# Designing a minibinder against a winged helix protein

The target was a winged helix DNA-binding domain-containing protein from an unclassified Microbacterium.

Target sequence, possibly a single domain: MDPACLRSDAATLLTALTPGKKRRSTIRGILSTWDMVQVGMPSRETLEATAGALSAAKLITIDDDWRLSLTAEGARIRAIPSGWAGMRTLPSVIEKHLPPLATDPRVTLPAELYDSARADHLRPRRGTPRGLRWFLEWGQPSWRRNRDR

Starting binder sequence: SEEEDKKLVEKLYSLLRELVKVIDSPDDSQAKGERILSLLRQILEVLDKLAKSGKYVDIVNKAYKVVPEVYNQ

Co-folded model of the target and the binder:
Amino acid sequence: MDPACLRSDAATLLTALTPGKKRRSTIRGILSTWDMVQVGMPSRETLEATAGALSAAKLITIDDDWRLSLTAEGARIRAIPSGWAGMRTLPSVIEKHLPPLATDPRVTLPAELYDSARADHLRPRRGTPRGLRWFLEWGQPSWRRNRDR
Amino acid sequence: SEEEDKKLVEKLYSLLRELVKVIDSPDDSQAKGERILSLLRQILEVLDKLAKSGKYVDIVNKAYKVVPEVYNQ
Repeated sequence: MDPACLRSDAATLLTALTPGKKRRSTIRGILSTWDMVQVGMPSRETLEATAGALSAAKLITIDDDWRLSLTAEGARIRAIPSGWAGMRTLPSVIEKHLPPLATDPRVTLPAELYDSARADHLRPRRGTPRGLRWFLEWGQPSWRRNRDR
Repeated sequence: SEEEDKKLVEKLYSLLRELVKVIDSPDDSQAKGERILSLLRQILEVLDKLAKSGKYVDIVNKAYKVVPEVYNQ
């Protein structure tokens, strides 16, 4: 893994974790947030490498079920991007505060766990959320809303 | 320009209409799931461009609250 890519991807992973020291994040939830932040999913290898690097740097913990939690230091770094920075800019701010990182070959993400989370992320959604319907109907600017009437 | 920004707004709402149409279709295939993600990603890219213009901040902020509801469903 290119060290610059590792550092950038590790910042993305830290962004994708639920804020707060006692909060646990699943691989499934991480895929969803990562996709929103980077407009694309990470590979199993990328998640494995970045989780291992952050764990070795003592910024996260990985439990036996591969739920990820922030350590006190991880939570401190995760909280640095305050205010109204757009969610897609958060990784670049976090990246600046990461310590030097290296992969940890002892940390392996089981393929079955990743594949299951990926399949769930790719599943067809059913039922348009009410907020999306409302936004489509009433959230547009007046010049557009009135054009079609 | 104002006209370029209006074109982005038109594209945003066109993508949102297509997204609703695809979500509501009876298809249960993985191809539907992939189409939904493709549309969401295109919507996020349009929102980034609109955010840079500064003229449609309220719409952009509201859309950024709605898009995660689909991702997390």

All structures and changes in binding described here were predicted by computation, and none was measured experimentally.

## Trial 1

Changing binder aspartate 28 to asparagine, glutamate 45 to leucine, glutamate 69 to lysine and tyrosine 71 to aspartate was strongly disfavored by the calculation. The variant could not be placed reliably on the target. In the parent sequence, Tyr71 had rested against target Asp35, Met36 and His121. Replacing that ring with a carboxylate near Asp35 was a plausible cause, though not separable from the other changes.

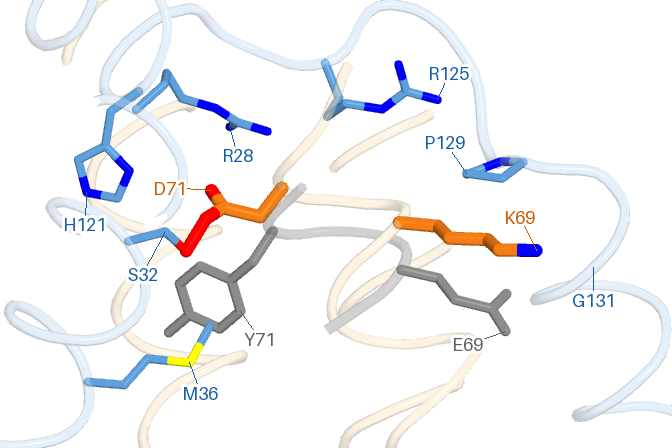
Tyrosine 71 to aspartate and glutamate 69 to lysine (old side chains gray, new orange), with target Met36, His121, Arg125 and Pro129 in blue. These views use one predicted model apiece and draw its polar contacts as dashes; some don't hold up in repeat predictions, and the text doesn't count them.

## Trial 2

The calculation disfavored aspartate 48 to glutamate together with alanine 63 to tryptophan. Glu48 still touched target Arg88 but lacked the salt bridge. Trp63 reached target Leu132 as well as Phe135, while binder Tyr13 and Leu16 lost contact with Phe135, suggesting that the bulky indole crowded its neighbors.

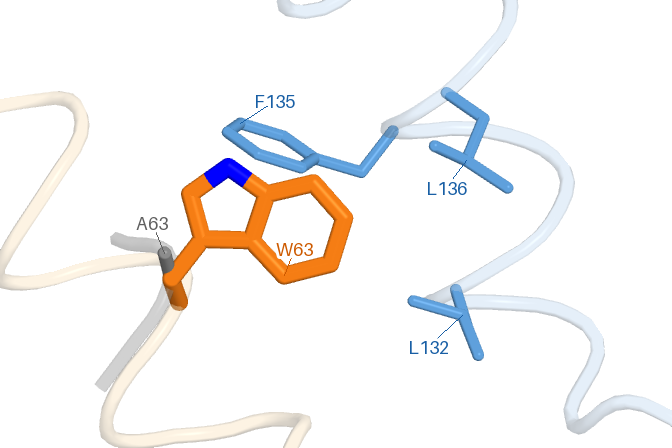
Alanine 63 to tryptophan, beside target Leu132, Phe135 and Leu136.

## Trial 3

Glutamate 10 to aspartate and proline 68 to alanine were favored as a pair, and both entered the parent sequence. The shorter Asp10 stopped packing against target Arg144 but kept its salt bridges to Arg144 and Arg147. Ala68, like the proline, touched target Met36. The contacts offered no clear explanation, although alanine may have suited the third helix better by restoring a backbone hydrogen bond donor.

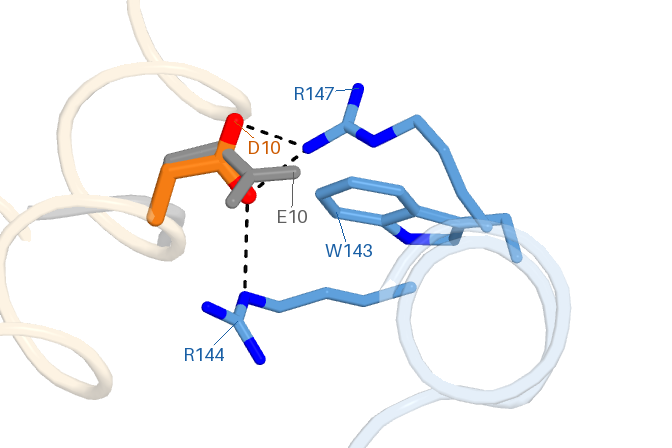
Glutamate 10 to aspartate, with target Trp143, Arg144 and Arg147.

## Trial 4

Leucine 16 to alanine, isoleucine 36 to threonine and glutamine 73 to methionine were together favored by the calculation and carried forward. Each gave something up: Ala16 no longer reached target Leu132, Thr36 only grazed target Arg125, and Met73 lacked glutamine's hydrogen bond to target Gly127. Elsewhere, binder Leu12, Tyr64 and Val67 gained contacts with target Phe135, Arg88 and Met36, respectively, so the benefit may have come from a resettling of the helices.

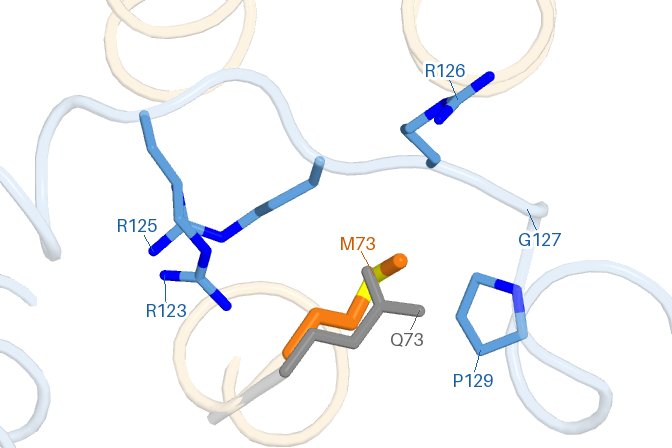
Glutamine 73 to methionine, near target Arg123, Arg125, Gly127 and Pro129.

## Trial 5

Pairing leucine 37 to arginine with tyrosine 71 to proline was strongly disfavored. No dependable model of the complex emerged. Leu37 had lain against target His121 and Leu122, where a charge might be hard to bury. Proline removed the ring that had covered target Asp35, Met36 and His121, and may also have distorted a backbone that hydrogen-bonded to target Ser32 and Arg125.

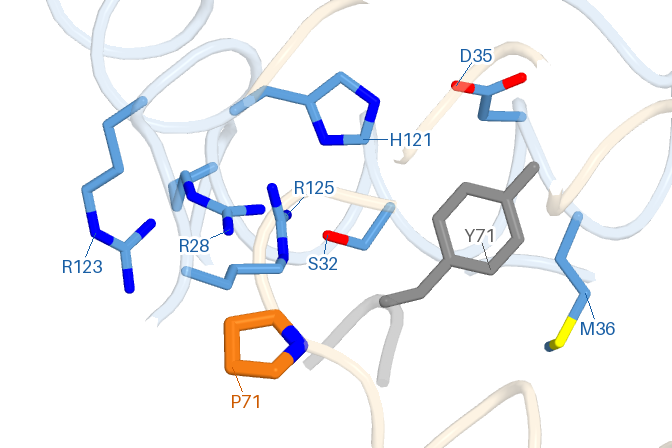
Tyrosine 71 to proline, overlaid on the parent's pose among target Ser32, Asp35, Met36, His121 and Arg125.

## Trial 6

This trial combined aspartate 10 to alanine, arginine 17 to lysine, isoleucine 23 to lysine and glutamate 69 to aspartate, and the calculation strongly disfavored it. Ala10 forfeited the salt bridges to target Arg144 and Arg147. Asp69, apparently too short, lost glutamate's packing against target Pro129 and its hydrogen bonds to the Gly131 and Leu132 backbone. Lys23 bonded to the target backbone, but its positive charge probably suited that arginine-rich loop poorly.

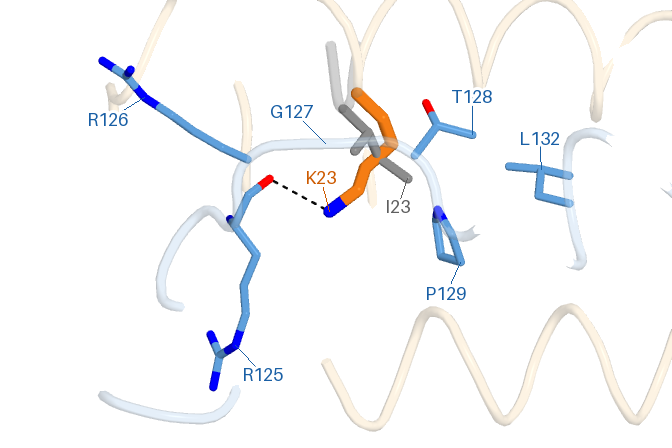
Isoleucine 23 to lysine, along target Arg125, Arg126, Gly127 and Thr128.

## Trial 7

Valine 20 to leucine, arginine 41 to lysine, tyrosine 64 to methionine and valine 70 to tryptophan were strongly disfavored as a set. Lys41 kept the charge but not the salt bridge to target Asp35. Leu20 exchanged contact with target Thr128 for Arg133, while binder Ile23 and Asp24 lost interactions along target Arg126 to Thr128. The larger side chains at 20 and 70 may have displaced this loop.

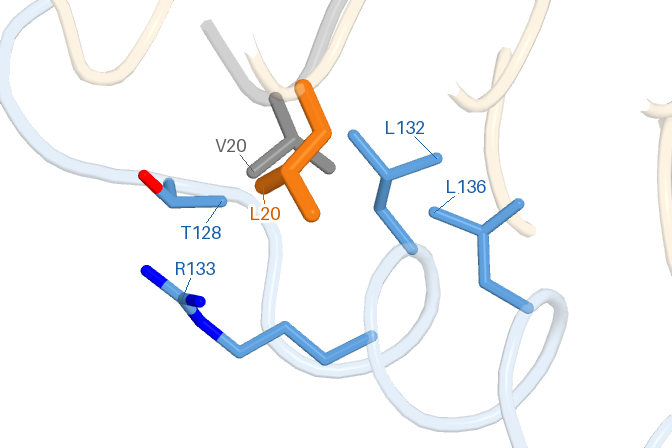
Valine 20 to leucine, among target Thr128, Leu132, Arg133 and Leu136.

## Trial 8

A variant carrying aspartate 10 to glutamate, arginine 41 to valine, valine 66 to threonine and tyrosine 71 to asparagine was strongly disfavored by the calculation. Val41 could not form the salt bridge to target Asp35, Thr66 lost target Phe135, and Asn71 no longer covered target Asp35 or His121. Binder Leu37 also parted from target His121 and Leu122, suggesting that this whole patch had loosened.

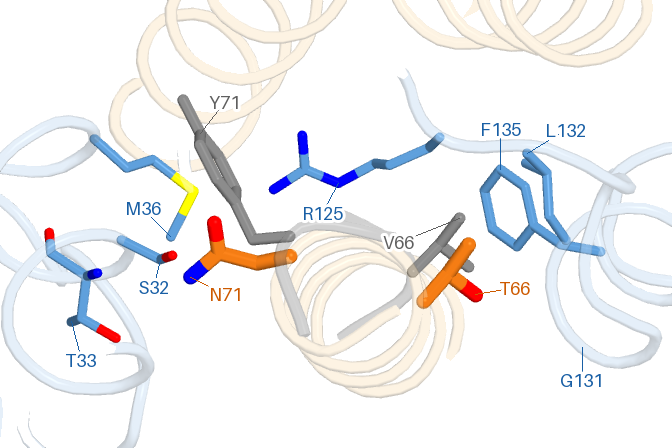
Tyrosine 71 to asparagine and valine 66 to threonine, with target Ser32, Met36, Arg125, Leu132 and Phe135.

## Trial 9

When aspartate 10 to glutamate was joined by aspartate 24 to serine and tyrosine 71 to aspartate, the result was strongly disfavored. Ser24 kept a hydrogen bond to target Thr128 but lost the bond to its backbone and the salt bridge to Arg133. Asp71 formed salt bridges with target Arg28 and Arg125 in place of the aromatic packing. These new ion pairs apparently could not offset the combined losses.

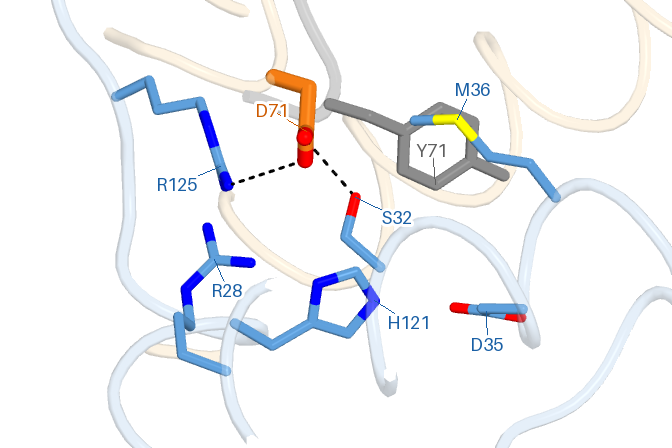
Tyrosine 71 to aspartate, near target Arg28, Ser32, Asp35 and Arg125.

## Trial 10

Aspartate 28 to asparagine, glutamate 45 to aspartate and lysine 62 to glutamate were roughly neutral in the calculation and were not retained. Asn28 gave up the salt bridge to target Arg126, while Asp45 gained one to target Arg88, possibly an even trade. Binder residue 62 lay against target Phe135 with either charge.

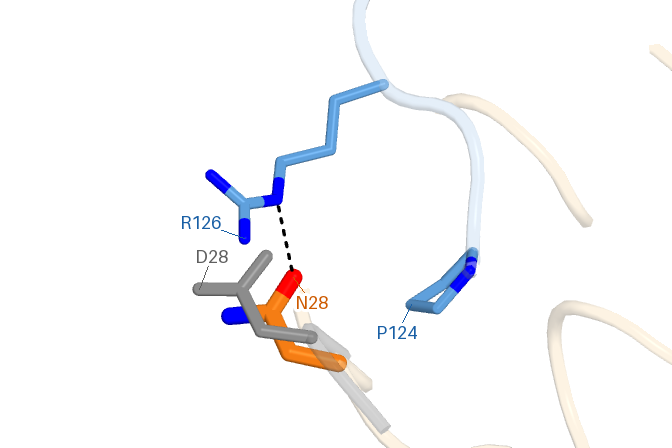
Aspartate 28 to asparagine, beside target Pro124 and Arg126.

## Trial 11

Tyrosine 13 to aspartate, made with threonine 36 to serine, was strongly disfavored. Tyr13 had nestled among target Phe135, Leu136, Gln140 and Arg144 and hydrogen-bonded to the backbone of Gly139 and Gln140. Asp13 offered only a salt bridge to Arg144, which binder Asp10 then lost. Since Thr36 had scarcely touched the target, removal of the tyrosine was the likelier cause.

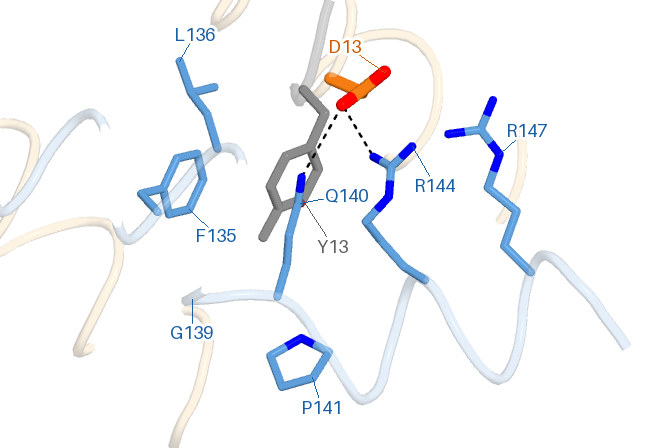
Tyrosine 13 to aspartate, among target Phe135, Leu136, Gly139, Gln140 and Arg144.

## Trial 12

This trial combined isoleucine 23 to leucine, leucine 44 to isoleucine, tyrosine 64 to tryptophan and lysine 65 to proline. The calculation favored it, and it became the parent sequence. Whereas Tyr64 had touched target Arg88, Trp64 lay against Met36, Trp84 and Met87 and hydrogen-bonded to the Trp84 backbone. Pro65, replacing a lysine with no lasting contact, also met target Trp84. Ile44 added target Arg88, and Leu23 made a main-chain hydrogen bond with target Gly127. Covering the nonpolar surface around Trp84 plausibly helped, although no change was tested alone.

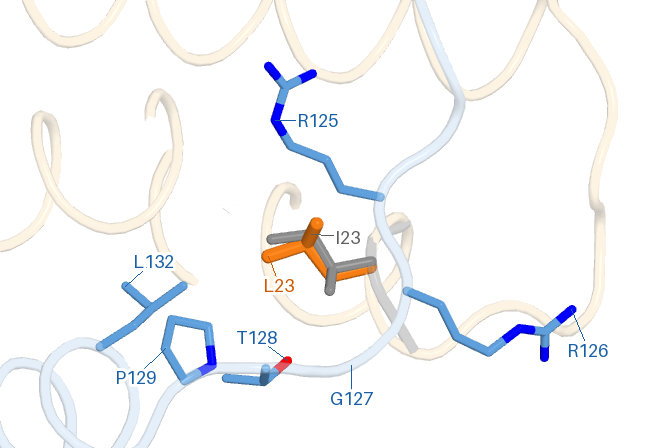
Isoleucine 23 to leucine, along target Arg125, Gly127 and Thr128.

## Trial 13

Lysine 32 to glutamine, lysine 62 to leucine, valine 66 to leucine and valine 70 to tyrosine were collectively disfavored. Gln32 removed a positive charge near target Arg126 but also lost the packing against Pro124. Leu66 shifted from target Leu132 to Phe135, and Tyr70 lost both the backbone hydrogen bond to target Arg125 and contact with Pro129. A poorer fit to the loop may have outweighed any relief from repulsion.

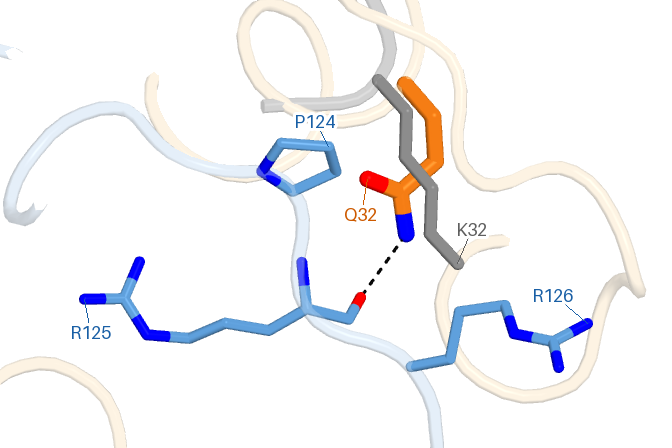
Lysine 32 to glutamine, with target Pro124, Arg125 and Arg126.

## Trial 14

The combination of isoleucine 44 to lysine, proline 65 to methionine and methionine 73 to glutamine was disfavored by the calculation. Lys44 traded packing against target Met36, Val39 and Arg88 for hydrogen bonds to the target backbone. Met65 did not keep contact with target Trp84, and Gln73 left target Pro129 while bonding to the Arg126 and Gly127 backbone. Polar contacts seemed a poor substitute for packing here, perhaps because they required shedding water.

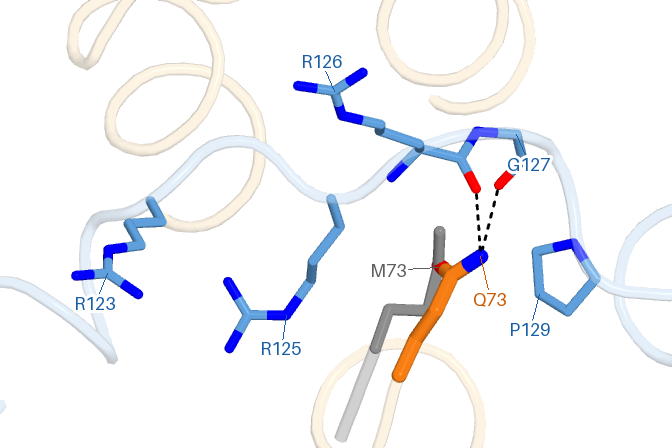
Methionine 73 to glutamine, near target Arg125, Arg126, Gly127 and Pro129.

## Trial 15

With glutamate 45 to methionine, alanine 63 to leucine and alanine 68 to leucine, the design was disfavored. Met45 lost the salt bridge that Glu45 now made with target Arg88. Leu63 still touched target Phe135, but binder Lys62 no longer did, and Leu68 exchanged target Trp84 for Ser32. As in trial 2, enlarging residue 63 may have crowded the site, though both trials also sacrificed a salt bridge to Arg88.

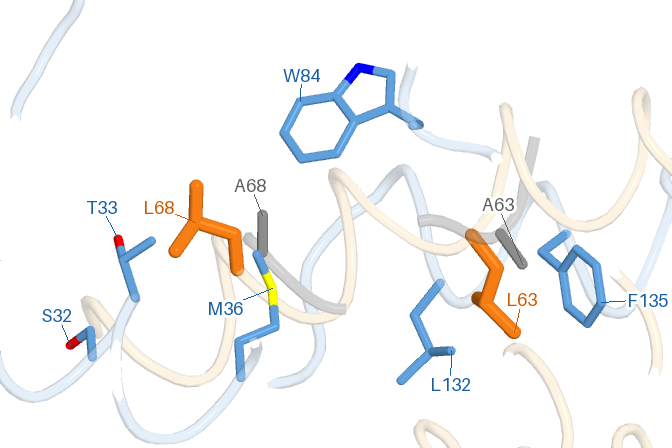
Alanine 68 to leucine and alanine 63 to leucine, with target Ser32, Met36, Trp84 and Phe135.

## Trial 16

Arginine 17 to leucine, proline 26 to lysine, serine 29 to leucine and aspartate 48 to threonine were introduced together, and the calculation strongly disfavored them. Leu17 and Thr48 kept their target partners, Leu136 and Arg88, while Lys26 lost a backbone hydrogen bond to target Arg126. These small differences did not explain so large an effect. Removing the proline may have made the binder's loop less rigid.

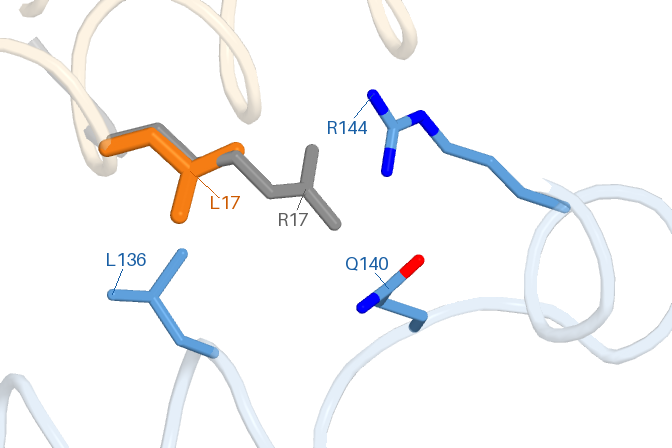
Arginine 17 to leucine, beside target Leu136, Gln140 and Arg144.

## Trial 17

Changing lysine 6 to leucine, arginine 41 to methionine and tryptophan 64 to tyrosine was strongly disfavored. Leu6 lost lysine's contact with target Trp143, and Tyr64 kept target Trp84 and Met87 but not Met36. Met41 lacked the salt bridge to target Asp35, as had lysine and valine earlier, which pointed to arginine's long reach and guanidinium group as important there.

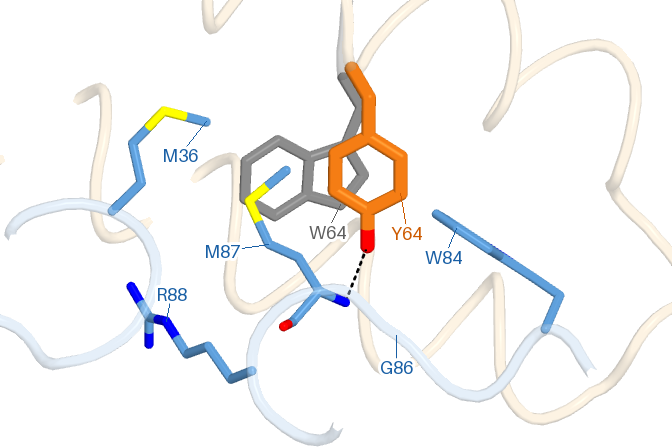
Tryptophan 64 to tyrosine, among target Met36, Trp84 and Met87.

## Trial 18

Isoleucine 44 to valine with tryptophan 64 to tyrosine was neither clearly favored nor disfavored, and the parent sequence stood. Val44 kept target Met36 but fell short of Val39 and Arg88. Tyr64 covered the same target residues as tryptophan, without the hydrogen bond to Trp84. This tolerance suggested that the penalty in trial 17 arose mainly at binder position 6 or 41.

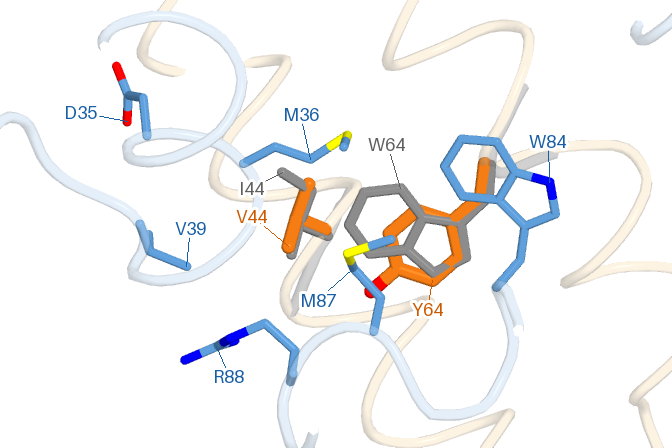
Tryptophan 64 to tyrosine and isoleucine 44 to valine, with target Met36, Val39, Trp84 and Arg88.

## The resulting design and the target's preferences

The best design combined the changes from trials 3, 4 and 12, and the calculation strongly favored it over the starting binder.

Final binder sequence: SEEEDKKLVDKLYSLARELVKVLDSPDDSQAKGERTLSLLRQIIEVLDKLAKSGKYVDIVNKAWPVVAEVYNM

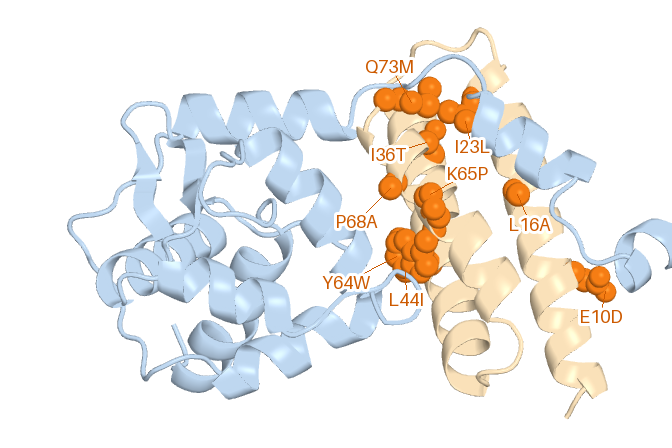
The whole final complex, with the target pale blue, the binder pale orange and side chains differing from the start as orange spheres.

The predictions favored aromatic side chains at three binder sites: Tyr13 against target Phe135 and Leu136, Tyr71 against target Asp35, Met36 and His121, and tryptophan or tyrosine at 64, next to Pro65, against target Trp84 and Met87. Around these, they favored moderate aliphatic side chains at binder positions 20, 23, 37, 44, 66 and 70, methionine at 73, and alanine at 16, 63 and 68. The preferred charges had specific partners: binder Asp10 with target Arg144 and Arg147, Asp24 with target Arg133, Arg41 with target Asp35, and an acid near target Arg88.

The calculation disfavored designs that replaced binder Tyr13, Tyr71 or Arg41, enlarged residues 20, 63 or 70, put positive charges at 23, 37 or 44, or gave up Lys6 or Pro26. Because every trial changed several residues, each preference remained an inference. Overall, predicted binding was best when close packing, established salt bridges and backbone hydrogen bonds along the target's Arg123 to Pro129 loop were preserved together.